The target is a YCII-related domain-containing protein from Microbacterium sp.

Target sequence: MTTYLVLYRRPAAAPDPMADPDPQAMAEGKAAWGAWLRGAGDAVVDFGSPTFPVEPAEGPDRISGFTILQAGSRAELEWLLSTHPHRTEGSFEVHAFARPPGA

Starting nanobody (VHH), numbered sequentially along the chain: QVQLVESGGRLVQTGGSLRLSCAASGDTSGIHSVGWFRQAPGKEREFVAAIKIDDGKTYYADSVAGRFTISRDNAKNTVALQMNSLKPEDTAIYYCAARKLISSPTAEVYWGQGTQVTVSS

This is the structural model for those sequences.
């Protein structure tokens, strides 16, 4: 079992969906994230949070949030992420937790 | 306890097609999703495709999108992988796996034994 930091990324040029929210689109998004969460079960260590940069982002995309997941392998992690609703909005940056010094 | 058995792997020519099947038996209630994976010699096992059991939605790795199709037959309790336009790079042992929700939030993953697919040039 390995723990992963998963960063949500989205294109820097992509429109901010919160700037002109559509109530039906927001409800559908919330439902899809909720359904994913239920299916992921105890693979979710920390549901995470949306984030925004403190300083203006440079480059083709930006970090928009995070989650912490656990899986038995990289392939199982890719399986979990393959069904995640964020795939329609952006991409994932994945980092495996290292063993802390002295642990 | 879930048992998974893959079948259908064989030698095919580049450009050919092949259909794999994954049969589930035992206590199959609570299976949330089924996935196909593959492992080529000397490489890590990689995700290929998945289907969610409740709504039938399908998901594919970029390397196979448009060429492979995952589907299910609830009456036969099977999941299939249709592989078209096969390339030598698709040569691997193909595994199916089931993700079962035992009790919320506990989930377990069950693996088949694998079936060999060889694509010759």
């Amino acid at each position: 079992m390995t723990t992963y930091l998963v960063l949500y990324r989205r294109p820097a040029a992509a429109p901010d969906p919160m700037a002109d929210p559509d109530p039906q689109a927001m409800a559908e998004g919330k439902a899809a994230w909720g359904a994913w969460l239920r299916g992921a079960g105890d693979a979710v260590v920390d549901f995470g949070s949306p984030t925004f940069p403190v300083e203006p982002a440079e480059g083709p995309d930006r970090i928009s949030g995070f989650t912490i997941l656990q899986a038995g392998s990289r392939a199982e992690l890719e399986w979990l992420l393959s069904t995640h609703p964020h795939r329609t909005e952006g991409s994932f940056e994945v980092h495996a937790f290292a063993r802390p010094p002295g642990a | 306890q879930v048992q998974l058995v893959e079948s259908g792997g064989r030698l095919v020519q580049t450009g050919g097609s092949l259909r794999l099947s994954c049969a589930a038996s035992g206590d199959t209630s609570g299976i949330h999703s089924v996935g196909w994976f593959r492992q080529a010699p000397g490489k890590e096992r990689e995700f290929v495709a998945a289907i969610k059991i409740d709504d039938g939605k399908t998901y594919y790795a970029d390397s196979v999108a448009g060429r492979f199709t995952i589907s299910r037959d609830n009456a036969k309790n099977t999941v299939a992988l249709q592989m078209n336009s096969l390339k030598p790079e698709d040569t691997a042992i193909y595994y199916c796996a089931a993700r079962k929700l035992i009790s919320s939030p506990t989930a377990e993953v069950y693996w088949g034994q694998g079936t060999q697919v060889t694509v010759s040039s």

All structures and binding outcomes here are computed predictions, with no affinity measurements behind them.

S33Y/V34Y is expected to weaken binding. Ser33 and Val34, in the binder's CDR1, only graze the target's Trp79, and with tyrosine at both positions the mutant cannot be placed reliably on the target. The added bulk may be hard to accommodate, but the two swaps cannot be judged separately. The starting design remains the parent sequence.

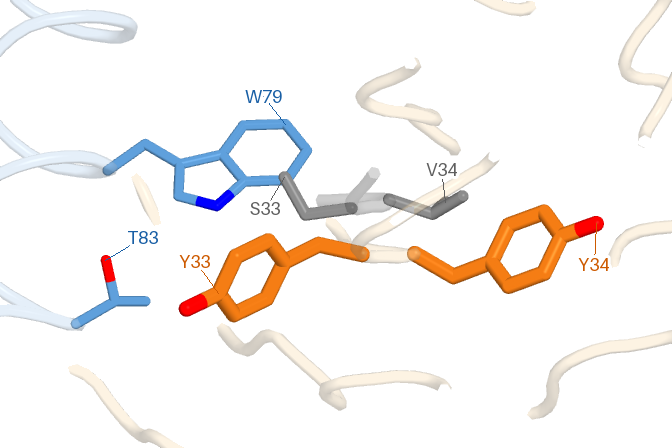
S33Y/V34Y near target Trp79 and Thr83, with old side chains in gray, new ones in orange and target residues in blue. Throughout, dashed lines are the polar contacts of just the one model drawn; the text follows the consensus of the predictions, so the two can differ.

Following Y59R, the target is predicted to be bound far more weakly than by the parent sequence. Tyr59 in CDR2 rests against the target's helical Ser82 and Thr83, whereas the mutant has no dependable docked position. Trading a flat, hydroxyl-bearing ring for a flexible cation may remove a side chain that helps seat the binder. The swap is dropped.

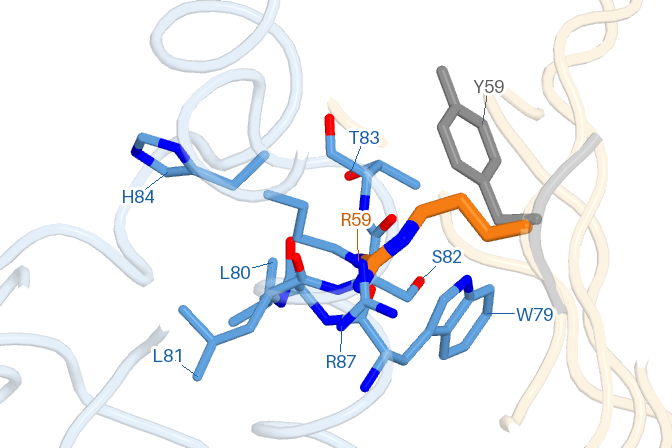
Y59R, laid onto the parent's pose, beside target Trp79, Ser82, Thr83 and Arg87.

For predicted binding, R99M/P105R is highly detrimental. In the parent's CDR3, Arg99 hydrogen-bonds to the backbone of target Gly39 and Ala40 and lies against Ala40 and Trp79. Pro105 touches target Gly41 and Asp42, with a main-chain hydrogen bond between it and Asp42. No convincing complex emerges for the mutant. Methionine lacks arginine's hydrogen-bond donors, and removing proline may loosen the loop, so either swap could be responsible. Neither is kept.

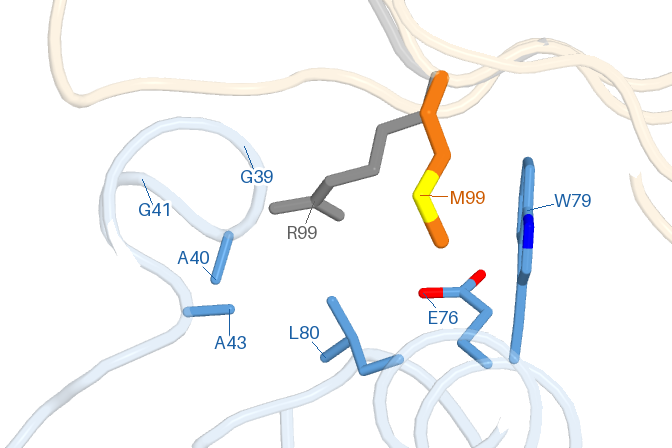
R99M, laid onto the parent's pose, near target Gly39, Ala40, Glu76 and Trp79.

Against the parent sequence, A98L/T106Y likely loses on predicted binding. In CDR3, Leu98 skims target Trp79 just as alanine does, while Tyr106 turns threonine's marginal contact with target Asp42 into a fuller one. The binder's Lys52 also reaches target Thr83. These added contacts do not explain the decline, and the parent is retained.

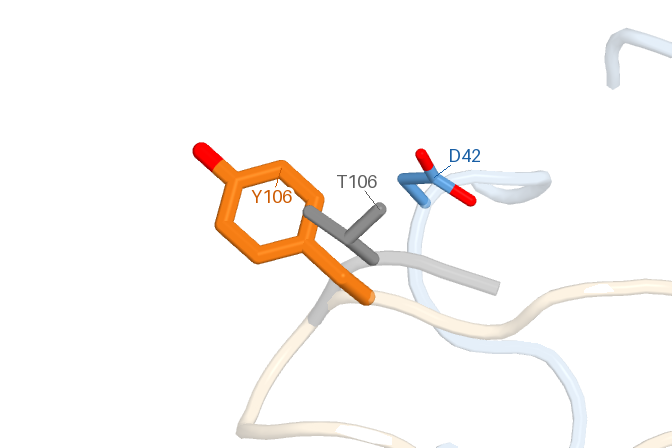
T106Y beside target Asp42.

V34L is expected to weaken binding. The longer CDR1 side chain still only brushes target Trp79. Elsewhere, binder Glu44 and Asp62 gain salt bridges to target Arg74 and Arg87, respectively, and binder Arg99 meets target Leu80, but framework Trp111 loses its contact with target Glu76. That loss may outweigh the gains, although nothing at position 34 itself accounts for the result. Leucine is not adopted.

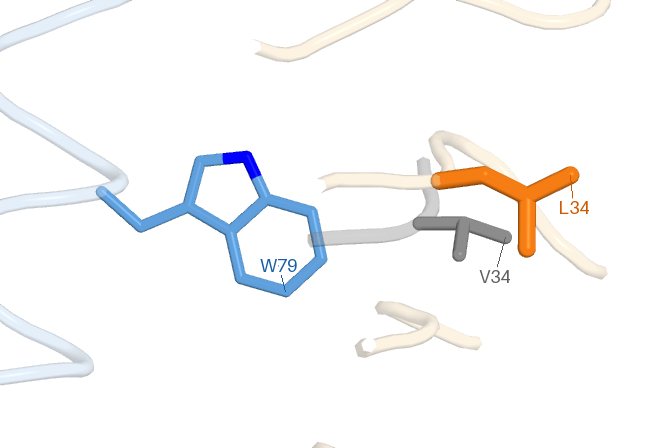
V34L beside target Trp79.

Following V34Y/L101F, the target is predicted to be bound better than by the parent sequence. Tyr34, like valine, stays at the fringe of target Trp79. In CDR3, Leu101 covers target Gly39, and Phe101 extends this coverage to Gly41. Glycines leave the backbone exposed, which plausibly suits a flat, nonpolar ring. The backbone of framework Phe47 also gains a hydrogen bond to target Glu78, and binder Asp62 pairs with target Arg87, while Tyr59 leaves target Ser82. This mutant alone cannot apportion the credit, and both swaps enter the parent sequence.

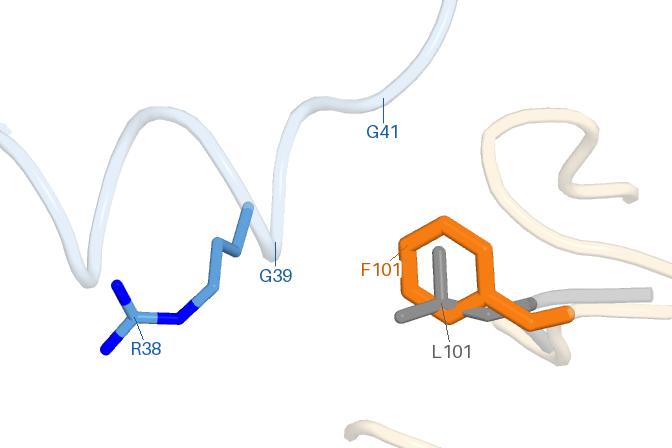
L101F beside target Arg38, Gly39 and Gly41.

For predicted binding, R99I/P105S/A107K is strongly detrimental. The binder docks differently. Ile99 lies against target Trp79 and Thr83, without arginine's hydrogen bonds to Gly39 and Ala40. Ser105 meets target Ala32 instead of Gly41 and Asp42, and position 107 moves from the edge of Asp42 to glancing contacts with target Trp36, Gly39, Leu80 and Thr83. CDR3 appears to have lost the polar bonds that fix its position, though no single swap can be blamed. All three are discarded.

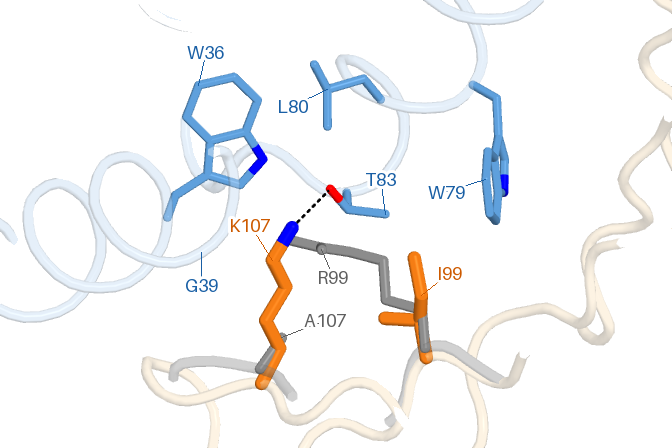
R99I and A107K near target Trp36, Gly39, Trp79, Leu80 and Thr83, with the old binder laid onto the new pose.

Against the parent sequence, A107V likely wins on predicted binding. Ala107 in CDR3 hardly reaches target Asp42, whereas Val107 hydrogen-bonds to it through the binder's backbone. The valine side chain cannot make that bond, so its branched shape may instead hold the loop in a suitable conformation. Binder Trp111 also gains contact with target Ala75, while Arg99 gives up its packing against Ala40 but keeps its hydrogen bonds. A107V joins the parent sequence.

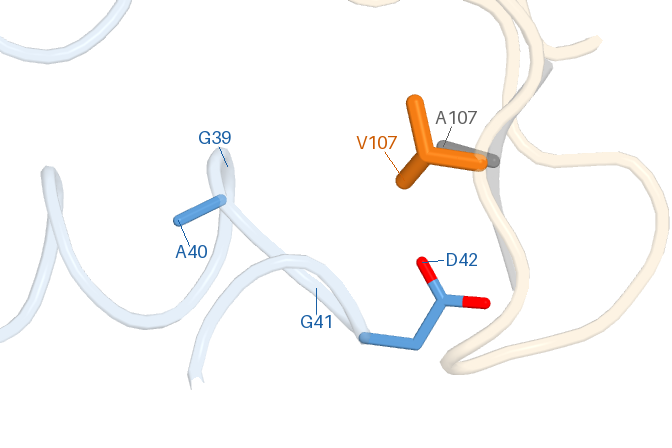
A107V beside target Gly39, Ala40, Gly41 and Asp42.

Y34V is expected to leave binding about as it is. This swap restores the original CDR1 residue, and both side chains make only slight contact with target Trp79. The tie suggests that the earlier gain from V34Y/L101F comes mainly from Phe101. The parent keeps Tyr34.

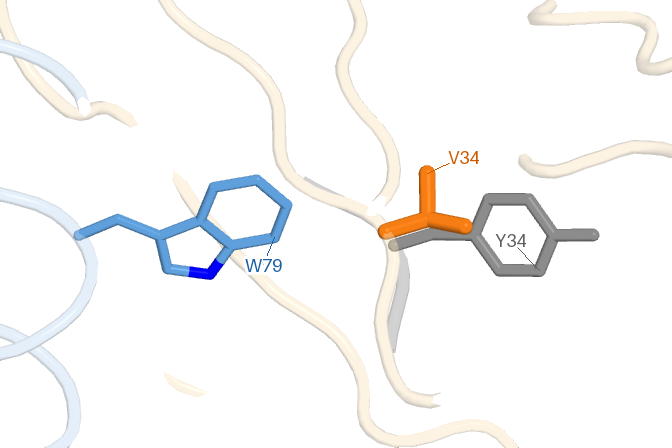
Y34V beside target Trp79.

Following R99M, the target is predicted to be bound much more weakly than by the parent sequence. Arg99 links the backbone of target Gly39 and Ala40 with the Trp79 side chain, and the mutant finds no reliable placement. Methionine is similarly long and flexible but cannot donate side-chain hydrogen bonds. With this swap isolated, the likely inference is that the carbonyls near the end of the target helix need the guanidinium group, which also fits the mutant carrying isoleucine here. Arg99 stays.

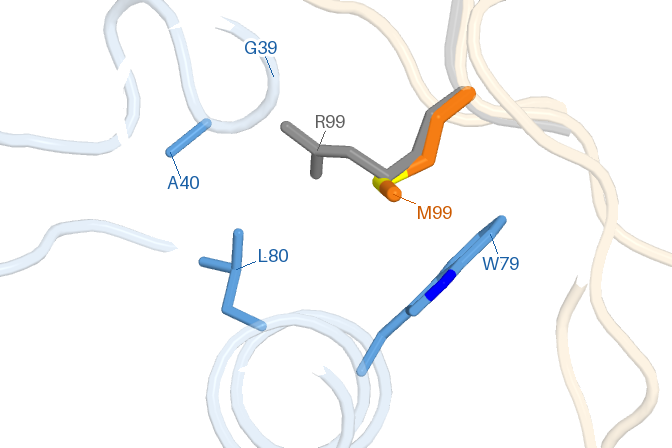
R99M, laid onto the parent's pose, near target Gly39, Ala40, Trp79 and Leu80.

For predicted binding, I53V is essentially neutral. Neither residue at this CDR2 position makes a persistent contact with the target, so removing a methylene group presumably costs the interface little. The parent is unchanged.

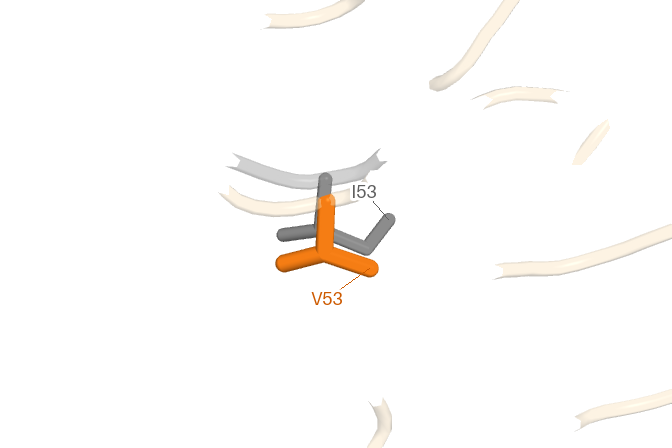
I53V, with no target residue close enough to be drawn.

Against the parent sequence, Y34V/Y59F likely loses heavily on predicted binding. The binder shifts to another orientation, in which Val34 no longer reaches target Trp79 and Phe59 lies against target Ala75, Glu78 and Trp79 instead of Thr83. Because Y34V alone is neutral, Y59F is the probable cause. An aromatic ring is apparently not enough, and the tyrosine hydroxyl may favor the polar surroundings of Thr83, although no specific hydrogen bond is evident. The mutant is set aside.

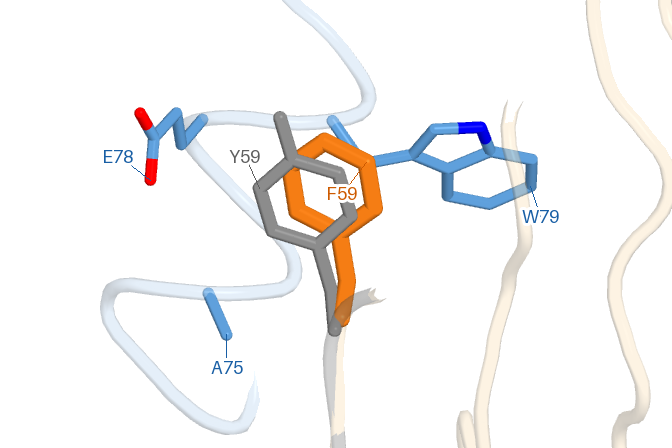
Y59F near target Ala75, Glu78 and Trp79, with the old binder laid onto the new pose.

S33V/Y59R/V109R is expected to weaken binding greatly. In the parent, Ser33 borders target Trp79, Tyr59 contacts Thr83, and Val109 in CDR3 sits against Glu76 and Trp79. The mutant yields no trustworthy complex, despite the charge complementarity that Arg109 might offer Glu76. Y59R is already damaging alone in the starting design and could suffice here, which leaves the other swaps unresolved. None is carried forward.

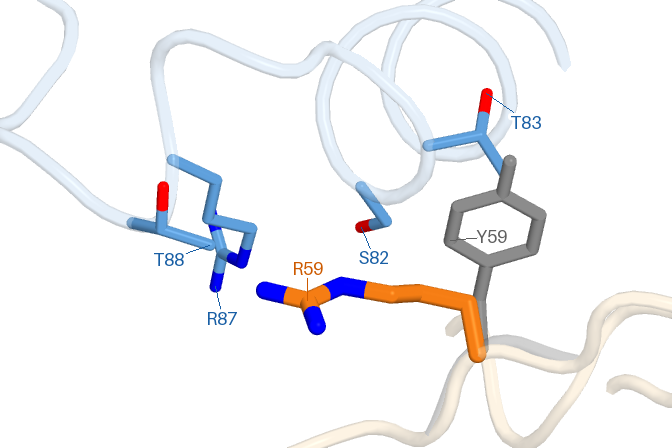
Y59R, laid onto the parent's pose, beside target Ser82, Thr83, Arg87 and Thr88.

Following S33R/G35L/V109P, the target is predicted to be bound far worse than by the parent sequence. Ser33 and Gly35 are small CDR1 residues at the rim of target Trp79, and Val109 contacts both Trp79 and Glu76. The mutant's placement is too uncertain to read contacts from. Arginine and leucine could crowd the tryptophan, and proline could distort the base of CDR3, but these effects cannot be separated. The parent stands.

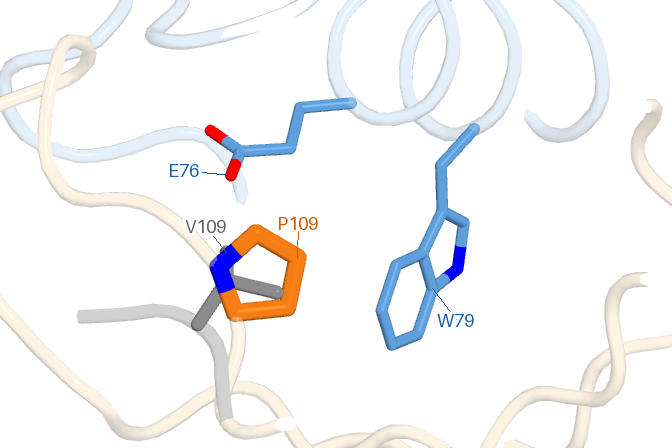
V109P, laid onto the parent's pose, beside target Glu76 and Trp79.

For predicted binding, Y34V/K52I/A98S is beneficial. Val34 and Ser98 retain their predecessors' light contact with target Trp79. In CDR2, Lys52 grazes target Ala35, while Ile52 has no lasting partner. The new interaction lies elsewhere, a hydrogen bond from framework Trp111 to target Glu76, which suggests an indirect adjustment of the fit. Since Y34V alone ties, K52I or A98S probably contributes, but neither is isolated. The triple mutant becomes the parent sequence.

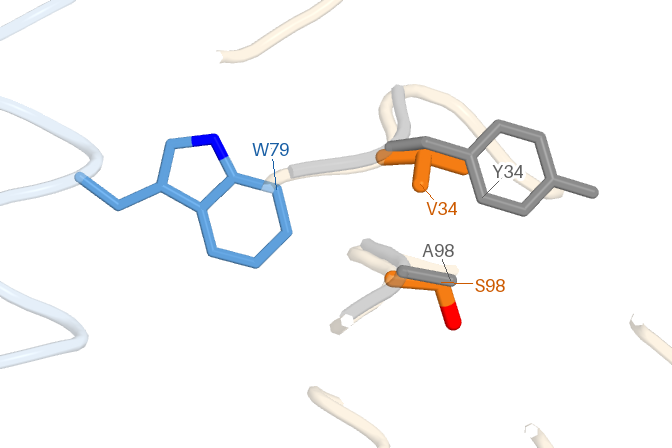
Y34V and A98S beside target Trp79.

Against the parent sequence, H32N/A50P/Y59F likely loses by a wide margin on predicted binding. The docking geometry changes. His32 in CDR1 contacts target Gly39, whereas Asn32 hydrogen-bonds to the side chain and backbone of target Ser82 and touches Thr83. Pro50 in CDR2 keeps alanine's contact with target Trp79, and position 59 leaves target Thr83 and Arg87 for Ala75 and Glu78. This resembles the earlier displacement with Y59F, though the other swaps may contribute. The mutant is not kept.

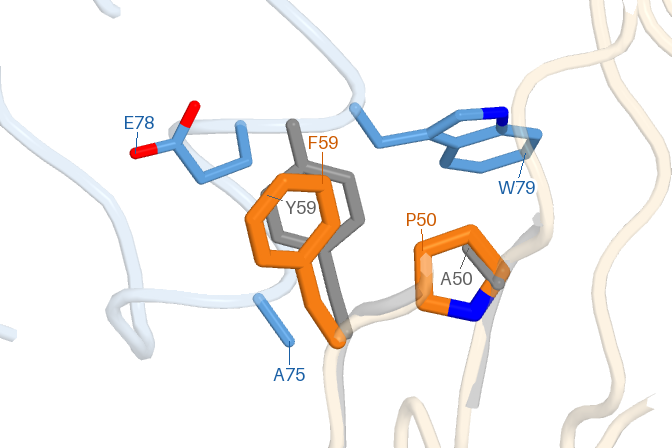
Y59F and A50P near target Ala75, Glu78 and Trp79, with the old binder laid onto the new pose.

F101Y is expected to weaken binding sharply. Tyr101 hydrogen-bonds to the backbone of target Arg38 but gives up phenylalanine's packing over Gly39 and Gly41, and binder Val107 loses its backbone hydrogen bond to target Asp42. Satisfying the added hydroxyl may pull the ring off the glycines and disturb the rest of CDR3. Together with the workable leucine, this suggests a preference for a wholly nonpolar side chain. Phe101 is retained.

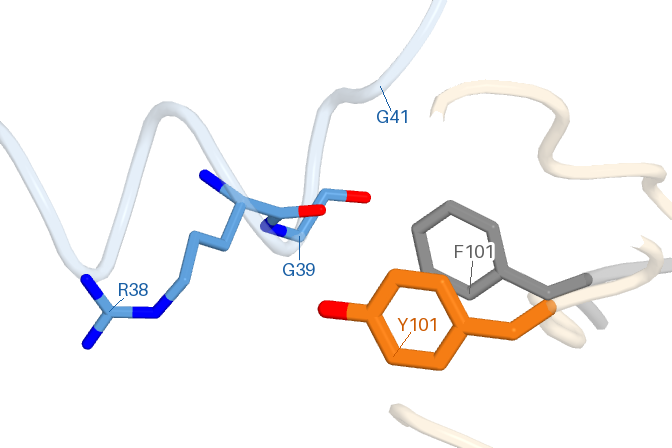
F101Y beside target Arg38, Gly39 and Gly41.

Following H32N/S33D/Y59F, the target is predicted to be bound far less well than by the parent sequence. Asp33 improves on serine's slight contact by packing against and hydrogen-bonding to target Trp79. However, Asn32 lacks histidine's contact with target Gly39, and Phe59 touches target Ser82 instead of Thr83 and Arg87. Binder Arg99 also loses its hydrogen bonds to Gly39 and Ala40, and Phe101 leaves Gly39. Release of this end of the target helix probably outweighs the local gain, though the responsible swap is uncertain. The parent is kept.

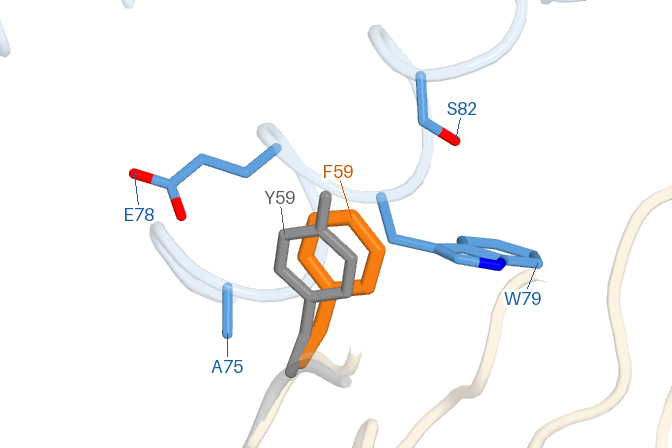
Y59F near target Ala75, Glu78, Trp79 and Ser82, with the old binder laid onto the new pose.

The best design overall carries K52I/A98S/L101F/A107V, with position 34 back at valine. It is predicted to bind far better than the starting nanobody, through a confidently modelled interface.

Final sequence: QVQLVESGGRLVQTGGSLRLSCAASGDTSGIHSVGWFRQAPGKEREFVAAIIIDDGKTYYADSVAGRFTISRDNAKNTVALQMNSLKPEDTAIYYCASRKFISSPTVEVYWGQGTQVTVSS

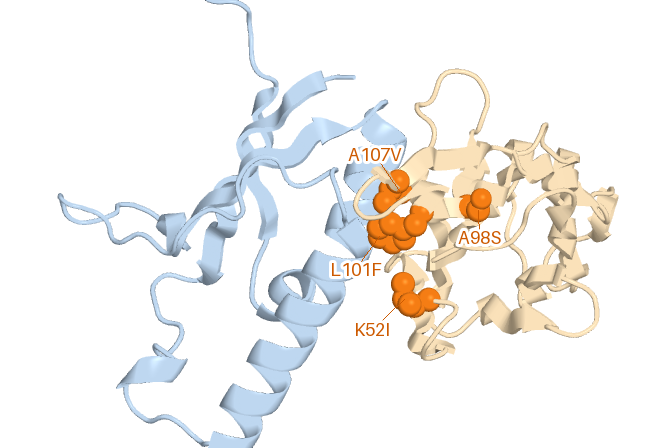
The whole final complex, with the target in pale blue, the binder in pale orange and side chains that differ from the start as orange spheres.

The predictions favor a binder that grips two neighboring parts of this target. On the helix bearing Trp79, the tryptophan is surrounded by the binder's aromatic Phe37 and Phe47, small Ala50 and Ala97, and Arg99. Binder Arg45, Val109 and Trp111 cover target Ala75 and Glu76, with hydrogen bonds from Trp111 to Glu76 and from the Phe47 backbone to Glu78. Position 59 is best left as tyrosine, against target Thr83 and Arg87.

At target Gly39 to Asp42, where a helix gives way to a loop, the models favor recognition of the backbone. This calls for arginine at binder position 99 to donate hydrogen bonds, a nonpolar ring at 101 over the glycines, with His32 alongside, and Pro105 and Val107 presenting their main chain to Asp42.

The predictions disfavor a nonpolar residue at 99, tyrosine at 101, arginine or phenylalanine at 59, and leucine at 34, and every combination that alters Ser33 also fares poorly. Valine and tyrosine at 34 are about equivalent, as are isoleucine and valine at 53. A new hydrogen bond or salt bridge is not expected to help when it comes at the cost of the contacts that hold the binder in place.